The target is a bacterial polymerase nucleotidyl transferase domain-containing protein, possibly just one domain of it.

Target sequence: MTATLQSVTDKVLPVLKEAGVTKSSLFGSYVRGDYRKDSDVDILVELPKGNSLLDLVRLEKKLEKALGKRVDLLTYNSVHPLLKDYISKDQLQIL

Starting nanobody (VHH), numbered sequentially rather than by an antibody scheme: DVQLVESGGGLVQPGGSLRLSCAASESISSFYNMAWYRQGPGEQRELVAVILYDGDADYADSVKGRFTISRDNAKNMVYLLMSNLRPEDTAVYYCNRRVSGPWGQGTQVTVSS

The two are predicted to dock like this:
Amino acid sequence: MTATLQSVTDKVLPVLKEAGVTKSSLFGSYVRGDYRKDSDVDILVELPKGNSLLDLVRLEKKLEKALGKRVDLLTYNSVHPLLKDYISKDQLQIL
Amino acid sequence: DVQLVESGGGLVQPGGSLRLSCAASESISSFYNMAWYRQGPGEQRELVAVILYDGDADYADSVKGRFTISRDNAKNMVYLLMSNLRPEDTAVYYCNRRVSGPWGQGTQVTVSS
């Protein structure tokens, strides 16, 4: 794991654990190593039972604060089928 | 960045209805979660409703049962149908795919007796 991925993971994990998330992955340009300065950090989560989609948006905000970067927060079940193939190639499970 | 233009606001009496529209400057892909936010006078911007690419949606407790979010991916549009409006719904309404911006100009909704 690169120093950049380790730094991202170290900032993300406490936020996810506090939110009750037990499964999460990084994907996209940060995992591939071809990110740009303005690239989003792409994160997948499995929402805890009882959480709403508003909780997903609130979690995204907390992750952005912790990382100091924009975050695209998605759930595994809401991912477009074409993106699923893309993620399966370059996914890094962190939780 | 996608530019988003909100419209459909206005002055309405309590109990009235409005339909807000959010037009995207380019194709919004099925990957985007879209949301409506509002900011009342002297208040922080608050999340009102969210909709996933597949149409699954949730609402803040203060608007549940009165507001309906919807999206038309073919037209790159997101809507907020507001019913049974109350004075406390008075705010500038914004749509966005992100929690931190960038924000458009918004559309003013004023509910006044």

Every structure and effect on binding below is a computed estimate, presumably reasonable but never measured.

## Round 1: Ser100Asn and Pro102Glu

Our model suggests that Ser100Asn with Pro102Glu, both in CDR3, hinders recognition of the target. Ser100 hydrogen-bonds to target Glu64, whereas the longer asparagine only grazes Glu64 and Arg70. Glu102 could in principle pair with Arg70, which the proline brushes, but finds no lasting partner. Binder Tyr32 gains packing on target Leu74 and Leu83, while binder Val99 leaves target Val57. The lost hydrogen bond may matter, though we cannot separate the two mutations. The starting design remains the current lead.

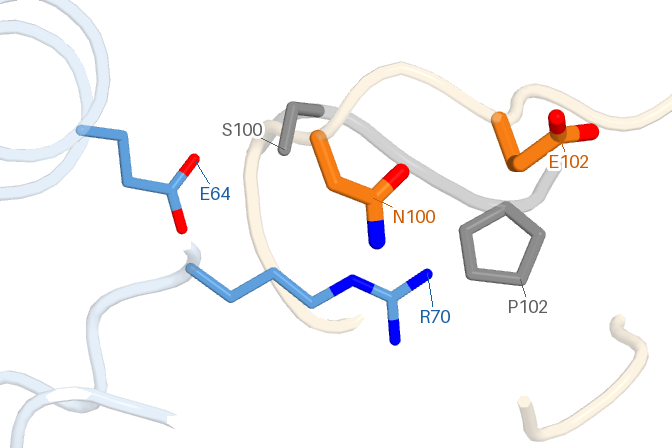
Ser100Asn and Pro102Glu near target Glu64 and Arg70, with old side chains in gray, new ones in orange and target residues in blue. Here and below, any dashes link polar atoms that lie close in one sampled model; the text counts only contacts that most of the models share.

## Round 2: Tyr59Trp

Here's the takeaway for Tyr59Trp in CDR2: predicted binding holds steady. Both rings make only glancing contact with target Leu54, so the extra aromatic surface probably has little to press against. Binder Leu52 picks up packing on target Ser78 without evident benefit, and we keep the tyrosine.

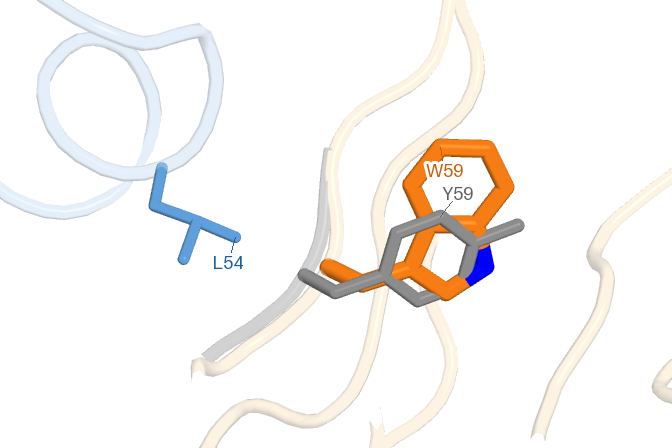
Tyr59Trp beside target Leu54.

## Round 3: Phe31Asp, Asp56Leu and Asp58Leu

For the Phe31Asp, Asp56Leu and Asp58Leu variant, the predicted strength of binding shrinks sharply. It has no reliable placement on the target, so we must reason from the old contacts. Phe31 in CDR1 rests on target His80 and Leu83, a largely nonpolar patch where a carboxylate would be costly to bury. In CDR2, both aspartates touch target Leu53, and Asp58 also contacts Ser52 and hydrogen-bonds to the Leu53 backbone, which a leucine side chain cannot do. Any of these changes could be responsible, and none is retained.

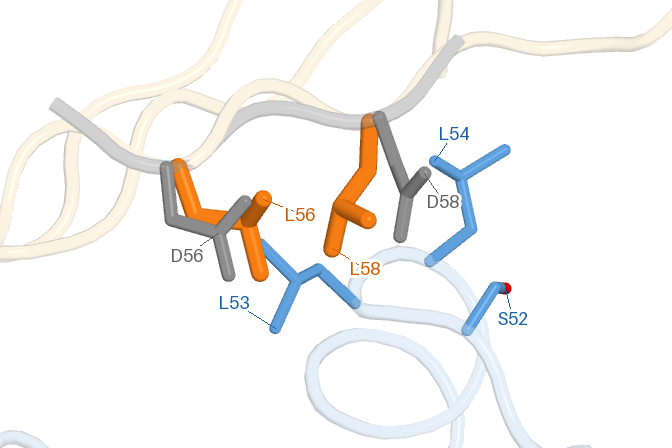
Asp56Leu and Asp58Leu, overlaid on the earlier pose, near target Ser52, Leu53 and Leu54.

## Round 4: Phe31Leu and Ser100Tyr

Our model suggests that Phe31Leu with Ser100Tyr severely hinders recognition. Leu31 keeps the contacts with target His80 and Leu83 and adds Leu82. Tyr100 lies against target Glu64, Lys69 and Arg70, but without the serine's hydrogen bond. Binder Tyr32 gains target Leu83, while binder Asn33 loses its bond to the target Leu73 backbone and binder Asp56 and Val99 lose some packing. The bulky tyrosine may shift the whole binder, although it is not tested alone. The current lead stands.

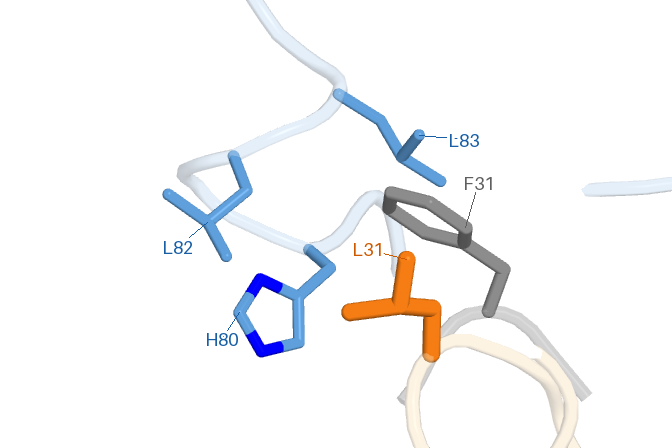
Phe31Leu against target His80, Leu82 and Leu83.

## Round 5: Pro102Phe

The takeaway for Pro102Phe is that predicted binding deteriorates greatly. No dependable complex emerges, yet the proline only skims target Arg70, so contacts do not explain the loss. Proline restricts backbone rotation, and here it may help hold the end of the short CDR3 in shape. It stays.

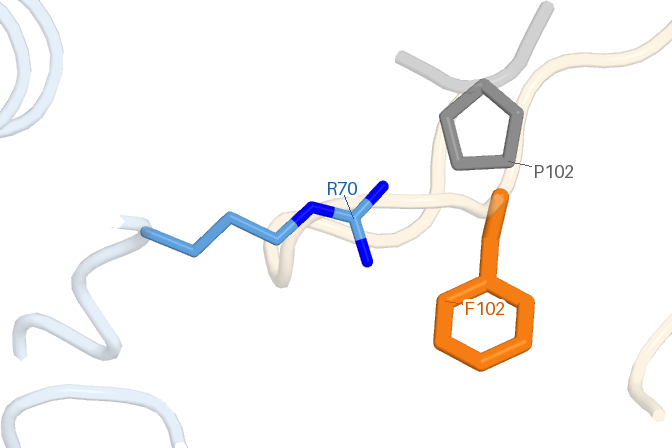
Pro102Phe, overlaid on the earlier pose, near target Arg70.

## Round 6: Pro102Ile

For the Pro102Ile variant, the expected strength of binding falls steeply. Isoleucine is smaller than phenylalanine, but the binder again has no trustworthy pose. Glutamate, phenylalanine and isoleucine differ widely, and each appears in a poorer design, which suggests that the proline ring itself is useful. We keep Pro102.

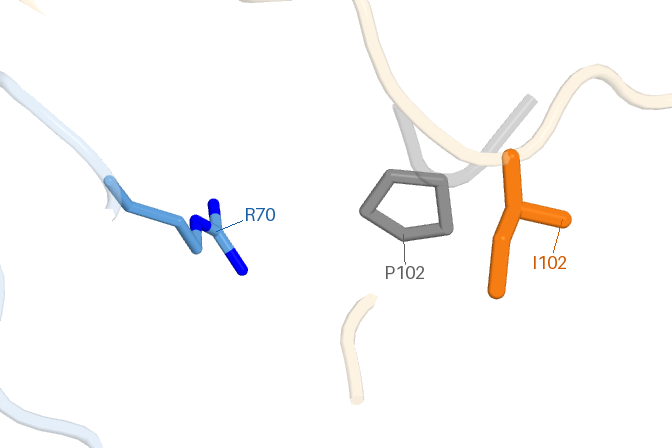
Pro102Ile near target Arg70.

## Round 7: Leu52Phe, Tyr53Phe and Gly101Glu

Our model suggests that Leu52Phe, Tyr53Phe and Gly101Glu together greatly impair recognition. The variant cannot be placed with confidence. In the current lead's CDR2, Leu52 sits against target Leu53 and Tyr53 against target His80, while Gly101 in CDR3 just reaches target Arg70. The mutations add bulk at 52, remove a hydroxyl at 53 and restrict a flexible backbone at 101. We cannot tell which matters, and all are dropped.

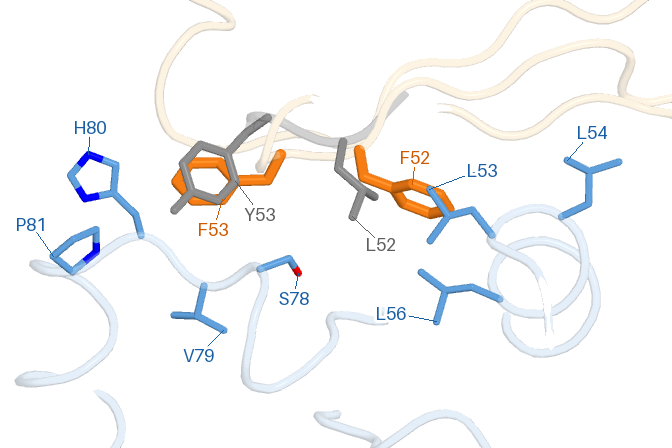
Leu52Phe and Tyr53Phe, overlaid on the earlier pose, near target Leu53, Leu54, Leu56 and Ser78 through Pro81.

## Round 8: Ser100Ala and Gly101Asn

Here's the takeaway for Ser100Ala with Gly101Asn: modelled binding deteriorates. Alanine lacks the serine hydroxyl and bonds to target Glu64 only through its backbone, and Asn101 gives up the light touch on target Arg70. Binder Tyr32 gains target Leu74, and binder Tyr53 bonds to the target Ser78 backbone, but the Asn33 bond and the Val99 contact with target Val57 disappear. The loop may need its hydroxyl, its glycine or both, and the current lead keeps them.

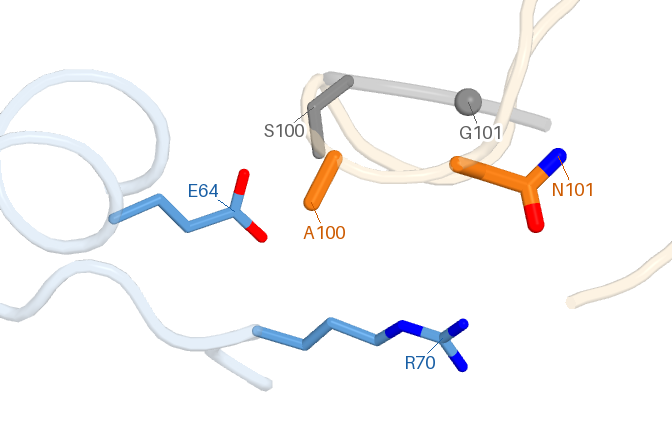
Ser100Ala and Gly101Asn near target Glu64 and Arg70.

## Round 9: Phe31Leu, Ala57Trp and Gly101Gln

For the Phe31Leu, Ala57Trp and Gly101Gln variant, the computed strength of binding shrinks drastically. This time Leu31 loses the His80 patch altogether. Trp57 in CDR2 only grazes target Leu53, as alanine does, and Gln101 has no stable partner. Binder Asp58 gains target Leu54, while Val99 again leaves target Val57. Since the same leucine reaches the patch in round 4, its companions probably alter how the binder sits. Nothing is carried forward.

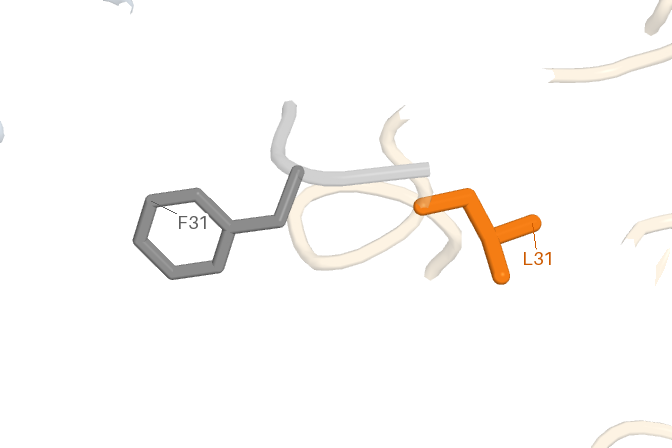
Phe31Leu, with the old binder overlaid on the new pose and no target residue close enough to draw.

## Round 10: Val50Phe, Tyr59Phe and Arg98Lys

Our model suggests that combining Val50Phe, Tyr59Phe and Arg98Lys strongly hinders recognition. No credible pose results. Val50 in CDR2 nestles among target Leu53, Leu54 and Val57, where a ring may not fit, whereas position 59 is peripheral. Arg98 in CDR3 forms salt bridges with target Asp40 and Asp72, and lysine preserves the charge but changes the geometry. Crowding at 50 is plausible but unproven, and the current lead is unchanged.

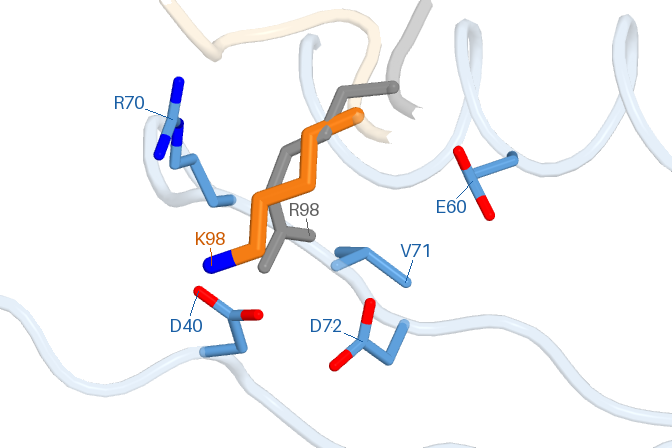
Arg98Lys, overlaid on the earlier pose, near target Asp40, Glu60, Arg70, Val71 and Asp72.

## Round 11: Phe31Met and Leu52Gln

The takeaway for Phe31Met with Leu52Gln is that predicted binding improves. Flexible, nonpolar Met31 retains target His80 and Leu83 and also reaches Leu82. Gln52 still packs on target Leu53, now with a polar tip. Binder Tyr32 settles onto target Leu74 and Leu83, although the Asn33 bond and the Asp56 packing are lost. Broader hydrophobic coverage may help, but Leu31 touches the same three residues in round 4, so that cannot be the whole explanation. Both mutations enter the new current lead.

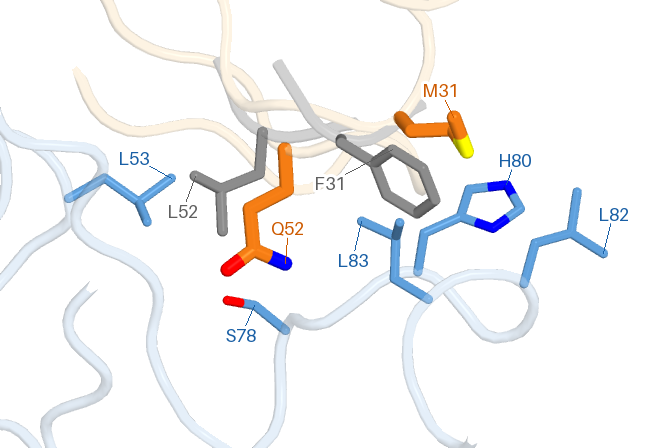
Phe31Met and Leu52Gln with target Leu53, Ser78, His80, Leu82 and Leu83.

## Round 12: Val99Ala

For the Val99Ala variant, the predicted strength of binding persists. Valine in this CDR3 position spans target Val57, Glu60 and Lys61, whereas alanine reaches only Lys61. Binder Tyr32 gains target Asp72, and binder Gly101 loses a backbone hydrogen bond to target Arg70. The valine's extra packing appears dispensable, but removing it brings no clear gain, so the current lead stays as it is.

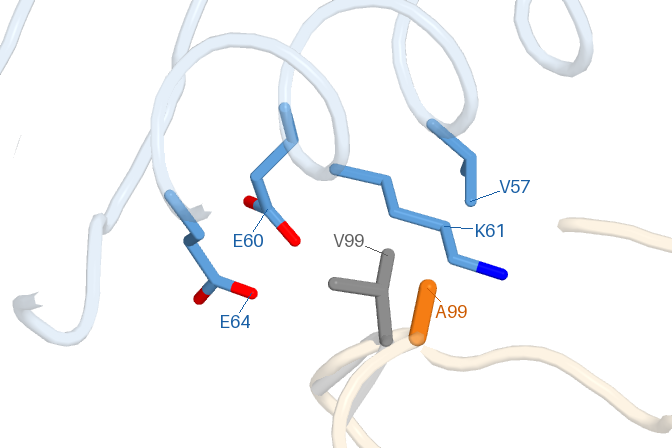
Val99Ala facing target Val57, Glu60, Lys61 and Glu64.

## Round 13: Asp58Met

Our model suggests that Asp58Met badly disrupts recognition. The binder no longer has a convincing pose. This single mutation isolates a position also changed in round 3. Aspartate bonds to the backbone of target Leu53 near the start of a helix, where exposed amide groups welcome a carboxylate. Neither methionine nor leucine is a good substitute in that role, which probably explains why both go with large losses. Asp58 stays.

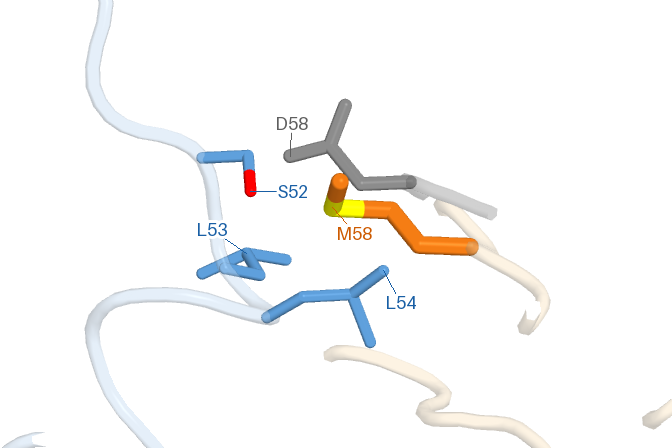
Asp58Met beside target Ser52, Leu53 and Leu54.

## Round 14: Val50Trp and Ser100Tyr

Here's the takeaway for Val50Trp with Ser100Tyr: expected binding deteriorates severely. Again no pose can be trusted. Tryptophan puts a very large ring where valine meets target Leu53, Leu54 and Val57, and tyrosine replaces the serine that bonds to target Glu64. The result echoes rounds 10 and 4, suggesting limited room at one or both sites. Neither mutation is kept.

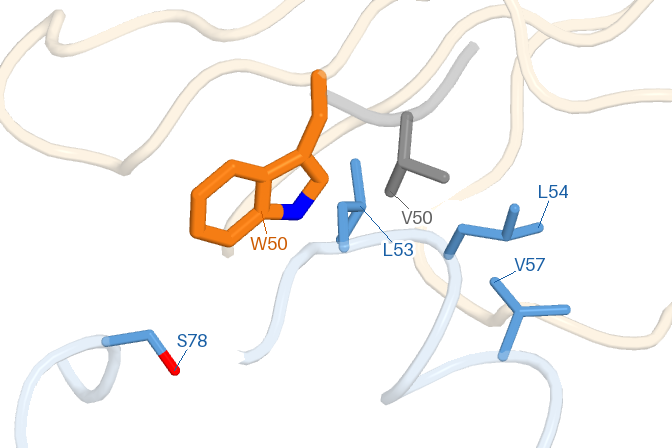
Val50Trp among target Leu53, Leu54, Val57 and Ser78.

## Round 15: Tyr59Leu, Arg98Asn and Val99Ala

For the Tyr59Leu, Arg98Asn and Val99Ala variant, the predicted strength of binding grows. Arg98 bridges target Asp40 and Asp72, but also lies against the like-charged target Arg70. Neutral Asn98 keeps that packing without the repulsion, trading the salt bridges for hydrogen bonds to Asp72 and the Val71 backbone. Ala99 packs on target Glu60 and Lys61, and its backbone bonds to Glu60 and Glu64. Leu59, like the tyrosine, hardly meets target Leu54.

Elsewhere, the binder's Ser100 backbone bonds to Glu64 and Tyr32 gains Asp72, while Asp58 leaves target Ser52 and Gly101 loses its bond to Arg70. Smaller side chains may let CDR3 sit closer. Val99Ala alone changes little, so the gain probably needs at least one of its partners. All three join the current lead.

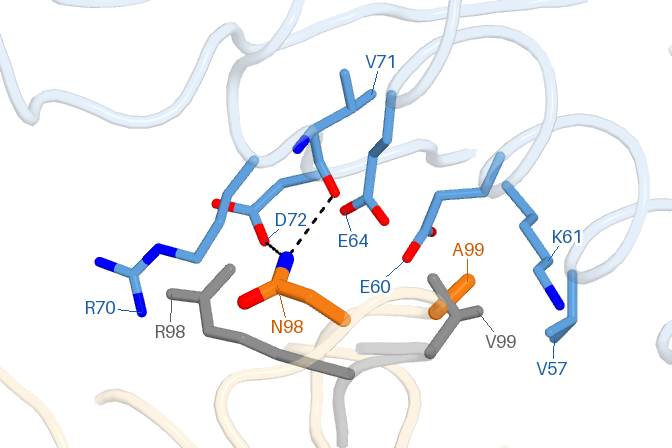
Arg98Asn and Val99Ala with target Val57, Glu60, Lys61, Glu64, Arg70, Val71 and Asp72.

## Round 16: Asp54Lys

Our model suggests that Asp54Lys in CDR2 enhances recognition of the target. The aspartate has no lasting contact, whereas the longer lysine packs on target Ser78 and hydrogen-bonds to the Asn77 backbone. Binder Gln52 now bonds to target Thr75 and Ser78, and Asn33 recovers its bond to the target Leu73 backbone. Lysine's reach and hydrogen-bond donation probably help seat the loop. This variant becomes the current lead.

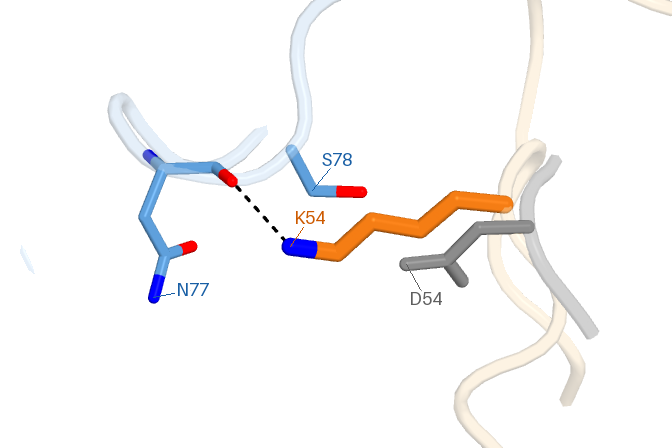
Asp54Lys beside target Asn77 and Ser78.

## What the target asks of a binder

The best design overall carries Phe31Met, Leu52Gln, Asp54Lys, Tyr59Leu, Arg98Asn and Val99Ala. It has a confidently modelled interface and is predicted to bind far better than the start.

Final sequence: DVQLVESGGGLVQPGGSLRLSCAASESISSMYNMAWYRQGPGEQRELVAVIQYKGDADLADSVKGRFTISRDNAKNMVYLLMSNLRPEDTAVYYCNRNASGPWGQGTQVTVSS

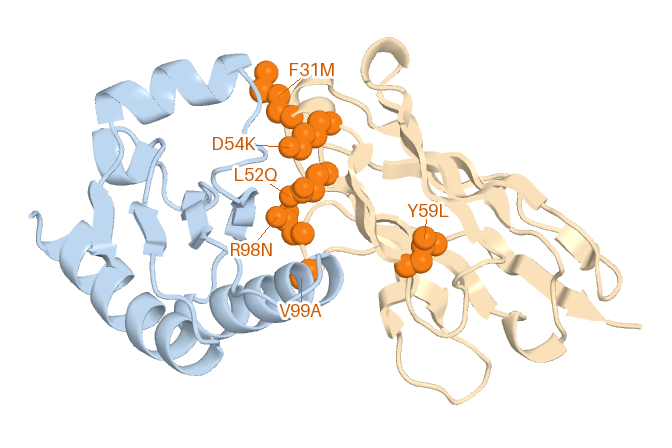
The final complex, with the target pale blue, the binder pale orange and the mutated side chains as orange spheres.

The predictions favor covering two hydrophobic patches. Target Leu53, Leu54 and Val57 take modest aliphatic side chains, here binder Val50 and framework Leu47, with Asp58 bonding to the backbone at the edge. The patch around target Leu74, His80, Leu82 and Leu83 takes flexible Met31 and aromatic Tyr32, with binder Tyr53 along the adjoining loop.

Around these patches, they favor well-placed polar groups: binder Gln52 and Lys54 for target Thr75, Asn77 and Ser78, and binder Asn33 for the Leu73 backbone. Binder Arg97 pairs with target Asp40 and Asp72, and framework Asp1 with target Arg70. The rest of CDR3 does best with compact residues: neutral Asn98 beside Arg70, then Ala99 and Ser100 hydrogen-bonding to Glu64.

The clearest changes to avoid are a hydrophobic residue at binder position 58 and the replacement of Pro102. Aromatic rings at 50 or 100 and side chains at 101 are also disfavored, though that evidence comes only from combined mutations.